Designing a minibinder for a Bacteroidota PLAT domain-containing protein

The target was a PLAT domain-containing protein from Bacteroidota, and the sequence used may be just one domain of it.

Target sequence: MSELKNIFLTIVTENQTKKIKAEKLSELLQSELGNDWEILTIEKYHKFDNSYKIELKTTLIENRTDKVNHLAISLTDKLLSPWLLYYDKDESFIELIYNKDENAKIRKIEFNVIKWGHLQITKQ

Its binding site spread over several β-strands, the neighbouring loops and part of a helix, mixing hydrophobic and aromatic side chains with polar and charged ones. The binder was a 91-residue miniprotein.

Starting design: GAEEALKKLLEILEEYLGVRFDPSQLKREAREFFKDPKDVVLFVLKQVIESIRFFLKYDPNPNLPPYGDFDKSRKVLEKIEELYDELASEN

Computed backbone of the complex, before any changes:
């Protein structure tokens, strides 16, 4: 039996004065994550000056939660690290949270504007 | 000490937020910068503290926990801040 899983990535940025910069970042994120990722929203994030919120989604068919979790960890590591790793006790899916820190490893200079990131996995 | 503080962090997160925290990636990366196990655990505690502070202040993704309950998250933050201060004050 096949189970459909959604992986959501939400990014909040800083130091982006124009929407076009957030659009370019979103395309770069899509490029790093894979062409199957869909950009859902790019909108001004009013809680910060010069900030955008970007939401991306992919959908996959995978019955094993450990494989989905491993994929999620691998995908986020392509962008930056470290991430806070939490497991939901009931479903054993991970959630990953990034907060920008002076000691963070940023895989591309363009990702330096990422202030916060959240990856979550949901069942369809 | 450092090991006890980390254990308490895991217990607090599980008891109040219902999540199991895996610190292994944070510890591995902290060891690249800090030699003292105390400093490694302080780094882990600080990362969790700042993440909860960010969520409580900005609520950037309110429909996607783990930090969705503001009252519980505020309480957890206070407990972890106390844990941080206790560890930081040890000789």
């Amino acid at each position: 039996m096949s189970e459909l899983k959604n992986i959501f990535l939400t990014i909040v940025t800083e130091n982006q004065t124009k929407k076009i910069k957030a659009e370019k970042l979103s395309e770069l994120l899509q490029s790093e994550l894979g062409n199957d990722w869909e950009i859902l929203t790019i909108e001004k994030y009013h809680k910060f000056d010069n900030s955008y919120k970007i939401e991306l989604k992919t959908t996959l068919i995978e019955n094993r939660t450990d494989k989905v979790n491993h994929l999620a960890i691998s995908l986020t590591d392509k962008l930056l690290s470290p991430w806070l790793l939490y497991y939901d006790k009931d479903e054993s899916f991970i959630e990953l949270i990034y907060n920008k820190d002076e000691n963070a490893k940023i895989r591309k200079i363009e990702f330096n504007v990422i202030k916060w990131g959240h990856l979550q996995i949901t069942k369809q | 000490g450092a090991e006890e503080a980390l254990k308490k962090l895991l217990e607090i997160l599980e008891e109040y937020l219902g999540v199991r925290f895996d610190p292994s990636q944070l510890k591995r990366e902290a060891r690249e910068f800090f030699k003292d196990p105390k400093d490694v655990v302080l780094f882990v505690l600080k990362q969790v503290i700042e993440s909860i502070r960010f969520f409580l202040k900005y609520d950037p993704n309110p429909n996607l926990p783990p930090y969705g309950d503001f009252d519980k998250s505020r309480k957890v933050l206070e407990k972890i801040e106390e844990l941080y201060d206790e560890l930081a004050s040890e000789n």

All structures and outcomes described here were computed, and none was measured in an experiment.

At the start, the binder's short strand paired with target Leu85 and Tyr87. Its second helix lay by target Pro82, its third reached target Asp101 and Phe48, and the following loop crossed target Trp116 and His118. Each trial made one or more swaps in the running best, initially the starting design, and was compared with it. Swapped residues always belong to the binder.

Trial 1. Phe43 to Ile changed a third-helix residue that only grazed target Asp101 and Asn103. Predicted affinity fell sharply, and no reliable bound structure emerged. Such light contacts did not explain the loss. The ring may have supported the binder's own fold in a way that the smaller, β-branched isoleucine could not.

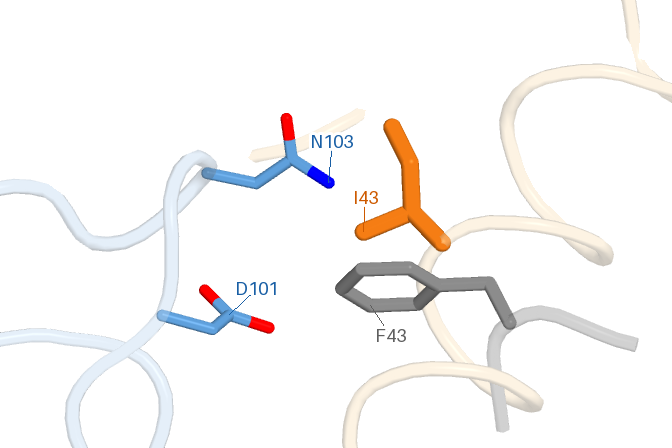
Phe43 to Ile beside target Asp101 and Asn103, with the old side chain gray, the new one orange and the target's residues blue. Here and below, any dashes link polar atoms that lie close in one sampled model; only those that persist from model to model count as bonds in the text.

Trial 2. Leu13 to Asp and Glu14 to Ile were made together in the first helix. The leucine had brushed target Tyr86, and the glutamate had formed a salt bridge with target Lys89. Predicted affinity dropped steeply, and the binder could not be placed with confidence. Putting a charge in a hydrophobic position and removing an ion pair could each have been costly, but their effects were not separated.

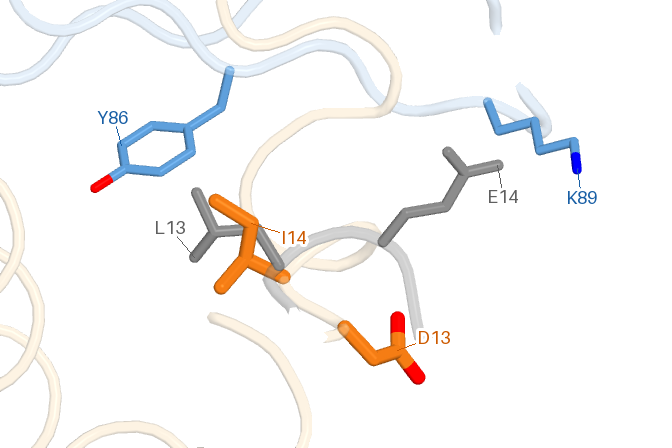
Leu13 to Asp and Glu14 to Ile, with target Tyr86 and Lys89.

Trial 3. Phe21 to Ile altered the binder's strand, where the ring rested against target Leu84 and Tyr86. Predicted affinity fell. Isoleucine reached the same residues, though elsewhere binder Gln25 lost its hydrogen bond to the backbone of target Trp83. A broad, flat ring probably filled this hydrophobic space better than a compact, branched side chain.

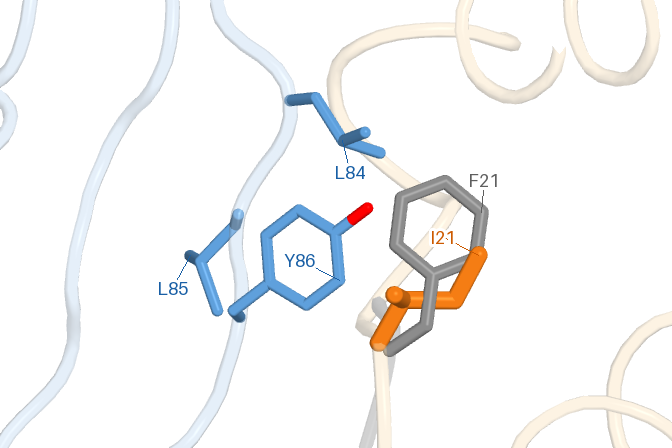
Phe21 to Ile among target Leu84, Leu85 and Tyr86.

Trial 4. Phe33 to Tyr added a hydroxyl to a second-helix ring that lay against target Asn103. Predicted affinity held about level, and the swap was not kept. Tyrosine preserved the contact, suggesting that this polar part of the site could accommodate a hydroxyl but gained little from it. The hydrogen bond from binder Gln25 disappeared here too, without evident cost.

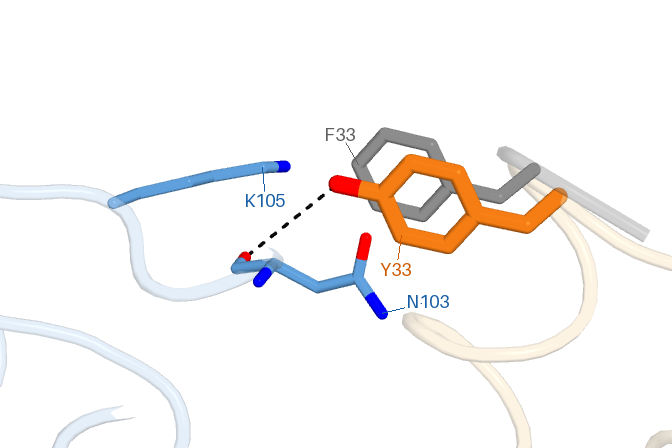
Phe33 to Tyr near target Asn103 and Lys105.

Trial 5. Glu29 to Tyr was paired with Phe43 to Lys. In the second helix, Glu29 had hydrogen-bonded to target Ser81, touched target Pro82 and Lys105, and sat near the like charge of target Asp77. Phe43 had skimmed target Asp101 and Asn103. A large fall in predicted affinity followed, with no dependable model of the complex. Since replacing Phe43 alone had already been damaging, losing that ring may have been enough, and the tyrosine's effect remained unknown.

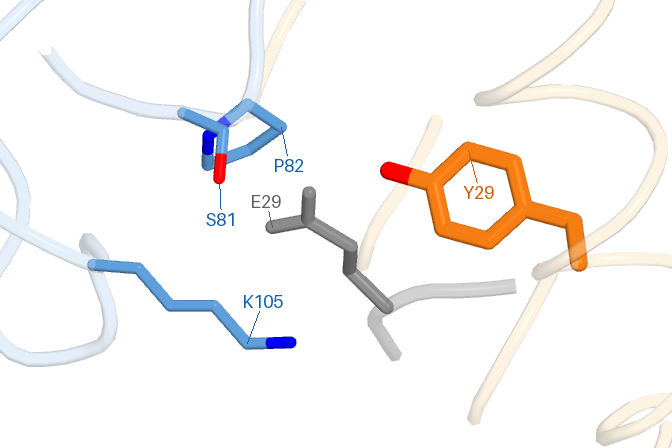
Glu29 to Tyr by target Ser81, Pro82 and Lys105, with the variant laid onto the earlier design's pose.

Trial 6. Leu26 to Trp enlarged a second-helix side chain nestled against target Pro82 and Leu84. Predicted affinity fell heavily, and the binder's position became uncertain. The likeliest reading was that the bulky indole did not fit between the helix and the target.

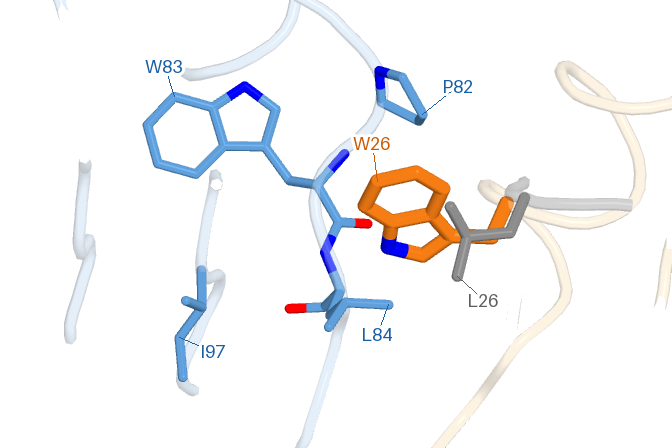
Leu26 to Trp with target Pro82, Trp83, Leu84 and Ile97.

Trial 7. Glu29 to Val came with Phe54 to Asp. Glu29 had supplied the hydrogen bond to target Ser81, while Phe54, in the third helix, had leaned on target Phe48, Lys115 and Trp116. Predicted affinity was far lower, and no trustworthy complex was obtained. Aspartate would be a poor substitute for a ring among aromatic neighbours, even with a lysine nearby. Valine, however, could not keep the side-chain hydrogen bond, so either swap might have been responsible.

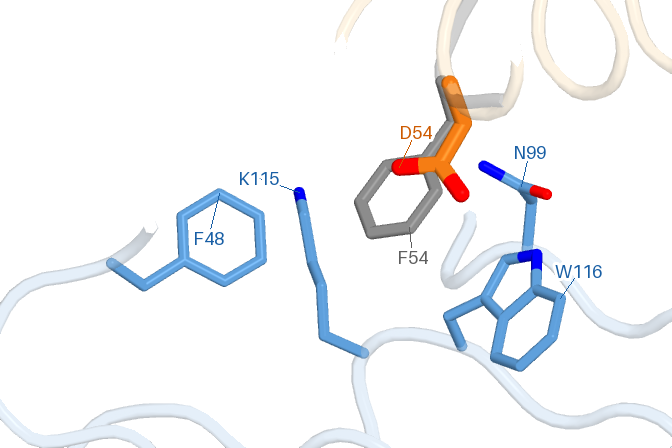
Phe54 to Asp near target Phe48, Lys115 and Trp116, with the variant superimposed on the earlier design's pose.

Trial 8. Ser51 to Met lengthened a third-helix residue that made only faint contact with target Leu84, Ile97 and Asn99. Predicted affinity plunged, leaving no convincing bound arrangement. Methionine might seem suited to leucine and isoleucine neighbours, but there was probably room only for a small side chain. Light contact need not mean empty space.

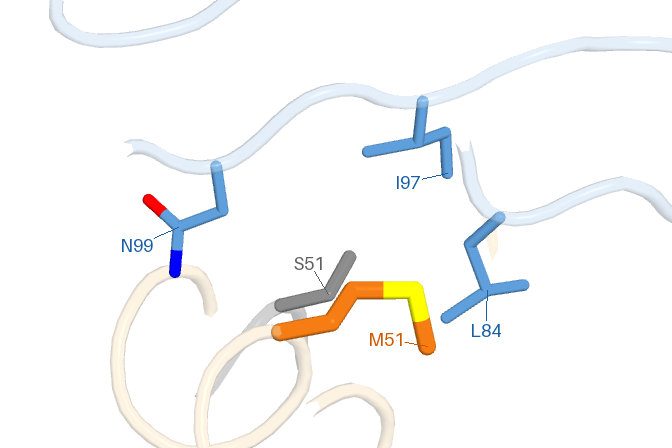
Ser51 to Met facing target Leu84, Ile97 and Asn99.

Trial 9. Glu32 to Gln, in the second helix, accompanied Asn61 to Gln, in the loop after the third. Glu32 had formed a salt bridge with target Lys105. Asn61 had hydrogen-bonded to target Thr10 and His118 and touched target Trp116. Predicted affinity scarcely moved, and the pair was set aside. Gln32 held the lysine through a hydrogen bond, while Gln61 kept its hydrogen bonds and shifted its packing from Trp116 to Thr10 and His118. Retaining the polar partners apparently sufficed.

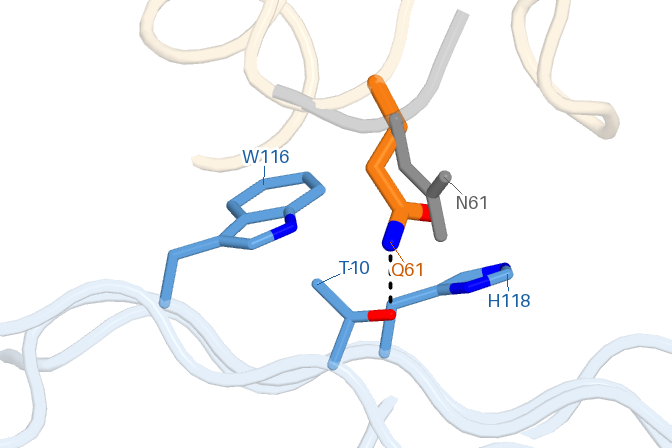
Asn61 to Gln with target Thr10, Trp116 and His118.

Trial 10. Leu26 to Ala trimmed the side chain lying against target Pro82 and Leu84. There was no clear change in predicted affinity, and leucine stayed. Alanine hardly reached either residue, but binder Val48 now met target Leu84 and binder Gln25 settled against target Trp83. Such adjustments may have compensated, letting this position shrink more easily than it could grow.

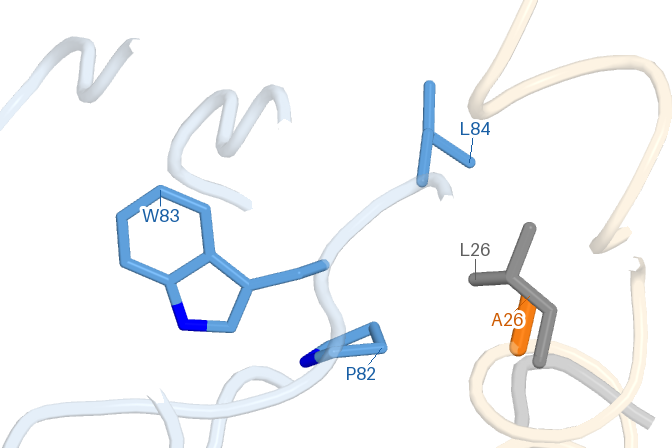
Leu26 to Ala beside target Pro82, Trp83 and Leu84.

Trial 11. Phe21 to Tyr put a hydroxyl on the strand's ring, which sat against target Leu84 and Tyr86. Predicted affinity fell a long way. Tyrosine kept those neighbours, but binder Asp22 lost its packing against target Leu85, Leu26 lost target Leu84, and the Gln25 hydrogen bond went. Unlike position 33, this hydrophobic spot probably offered a hydroxyl neither room nor a partner.

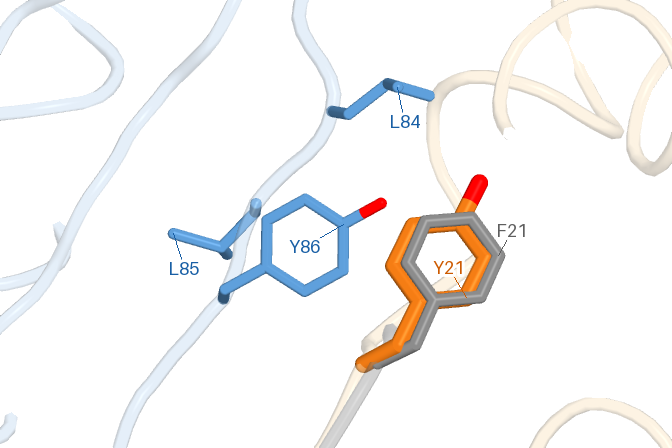
Phe21 to Tyr among target Leu84, Leu85 and Tyr86.

Trial 12. Gly18 to Asp was combined with Phe21 to Tyr. The glycine, in the loop before the strand, had lightly touched target Tyr87 and Lys89, and the phenylalanine had contacted target Leu84 and Tyr86. The result was a steep fall in predicted affinity. Asp18 gained a salt bridge with target Lys89 but also approached the like-charged target Asp90, and binder Leu26 again parted from target Leu84. Tyr21 alone could account for the fall, and the new ion pair did not rescue it.

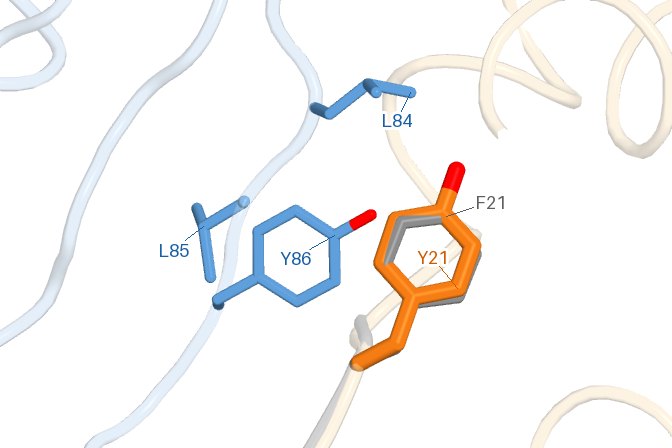
Phe21 to Tyr, shown with target Leu84, Leu85 and Tyr86.

Trial 13. Asp22 to Tyr and Gln25 to Glu changed the strand and the nearby second helix. Asp22 had paired with target Leu85 backbone to backbone, while Gln25 had touched target Pro82 and hydrogen-bonded to the backbone of target Trp83. Predicted affinity fell markedly. Tyr22 kept the pairing and reached target Tyr87, but Glu25 had no lasting contact with the target. A carboxylate cannot donate a hydrogen bond as an amide can. Yet that bond had been lost harmlessly in trial 4, so the new charge, the lost packing or the tyrosine may have mattered more.

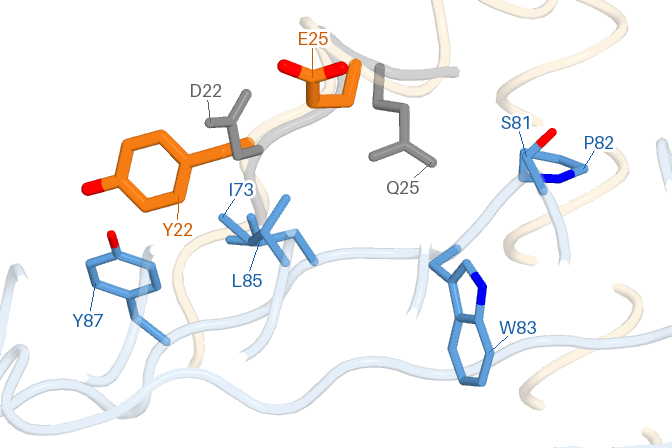
Asp22 to Tyr and Gln25 to Glu, with target Pro82, Trp83, Leu85 and Tyr87 among the residues drawn.

Trial 14. Leu26 to Phe placed a ring where leucine had met target Pro82 and Leu84. Predicted affinity declined, although phenylalanine kept both contacts and added target Trp83. The series suggested a size limit, with alanine tolerated, phenylalanine costly and tryptophan much more so.

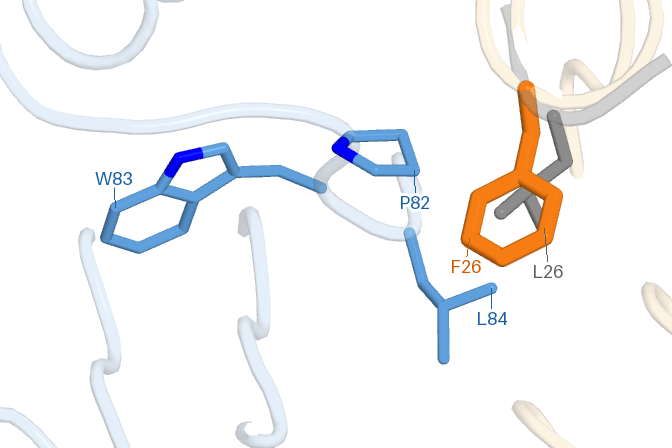
Leu26 to Phe against target Pro82, Trp83 and Leu84.

Trial 15. Asp22 to Glu lengthened the acidic strand residue that paired with and rested on target Leu85. Predicted affinity was essentially unchanged, so the starting design remained the running best. Glutamate preserved the pairing and touched target Tyr87, while a few second-helix contacts slipped away. Because the pairing used main-chain atoms, it was probably indifferent to this small extension.

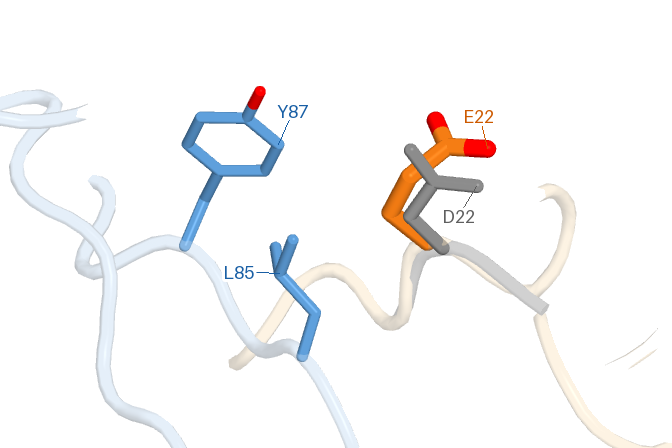
Asp22 to Glu beside target Leu85 and Tyr87.

Trial 16. Leu64 to Val shortened a loop residue lying against target His118 and Gln120. Predicted affinity rose, and this variant became the running best. Valine kept the contact with His118 but gave up Gln120, so the contacts alone did not explain the gain. A shorter, β-branched side chain may have stiffened the loop or let it sit more comfortably on the target's strands.

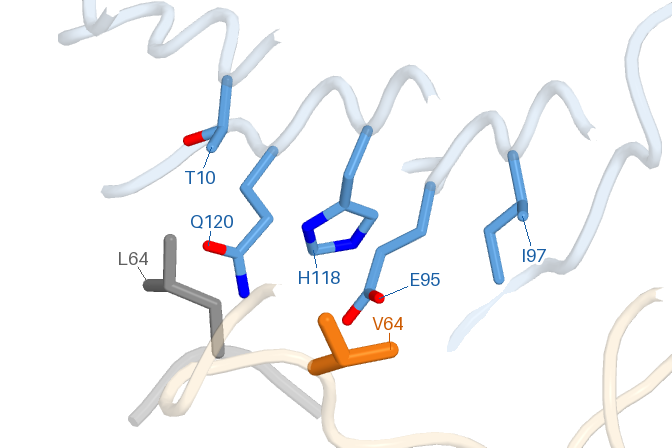
Leu64 to Val near target Glu95, Ile97, His118 and Gln120.

Trial 17. Glu50 to Pro and Asn63 to Asp were introduced into the design carrying Val64. Glu50, in the third helix, had just reached target Asn99, and Asn63, in the loop, had made no stable target contact. Predicted affinity fell drastically, and no bound structure could be trusted. Proline lacks the backbone NH needed within a helix and was the likelier cause, though the added loop charge was not tested alone.

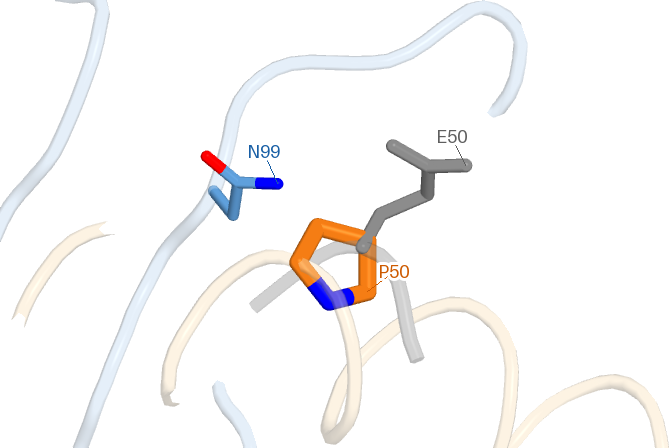
Glu50 to Pro next to target Asn99.

Trial 18. Glu29 to Asp and Pro65 to Lys were also made in the Val64 design. Glu29 had hydrogen-bonded to target Ser81 and touched target Pro82 and Lys105, while Pro65, in the loop, had only skirted target Glu95 and Gln120. Predicted affinity rose, and both swaps were kept. Asp29 retained Ser81 and Pro82 but let go of Lys105. Lys65 formed a salt bridge with target Asp88 and a backbone hydrogen bond to target Glu95. Binder Arg28 also gained a salt bridge with target Asp77, despite nearing the like charge of target Arg107. Better charge pairing plausibly helped, but neither swap could be credited alone.

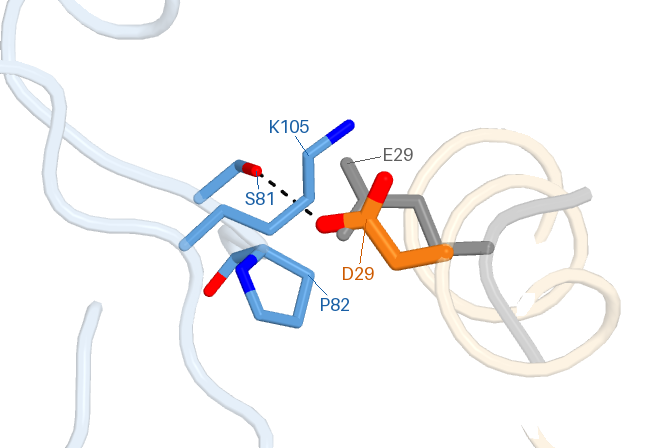
Glu29 to Asp with target Ser81, Pro82 and Lys105.

The best design overall carried Leu64 to Val, Glu29 to Asp and Pro65 to Lys. Its predicted affinity was far above that of the start, and its interface was modelled with confidence.

Final design: GAEEALKKLLEILEEYLGVRFDPSQLKRDAREFFKDPKDVVLFVLKQVIESIRFFLKYDPNPNVKPYGDFDKSRKVLEKIEELYDELASEN

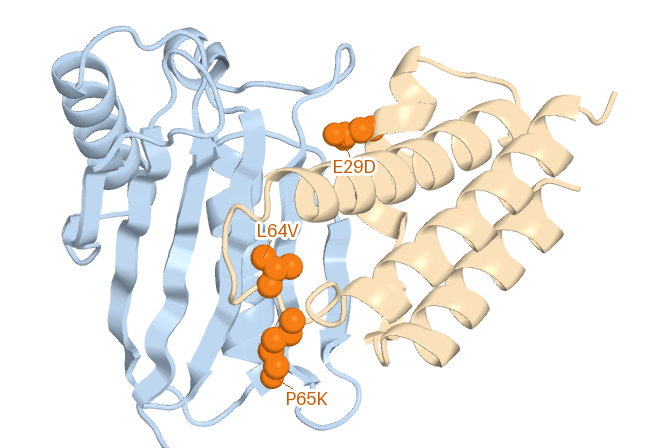
The whole final complex, with the target pale blue, the binder pale orange and the side chains that differ from the start as orange spheres.

For this target, the predictions favored a binder strand paired with target Leu85 and Tyr87, with phenylalanine at position 21 against target Leu84 and Tyr86. They favored leucine or something smaller at binder position 26, a small residue such as serine at 51, phenylalanine at 43 and valine over leucine at 64. The final model also placed binder Phe54, Tyr58 and Pro60 on the patch formed by target Phe48 and Trp116, and binder Tyr67 on target Tyr86 and Ile97, though none of these was tested alone.

Around this packing, the favored design matched polar partners. Binder Glu14 and Glu32 met target Lys89 and Lys105, binder Arg28 and Lys65 met target Asp77 and Asp88, and binder Asp29 and Asn61 hydrogen-bonded to target Ser81 and His118, respectively. Conservative swaps at binder positions 22, 32, 33 and 61 were tolerated. The predictions argued against tyrosine or isoleucine at 21, aromatic bulk at 26, isoleucine at 43 and methionine at 51. Less certainly, since these came in pairs, they disfavored acids at 13, 25 and 54 and proline within the third helix.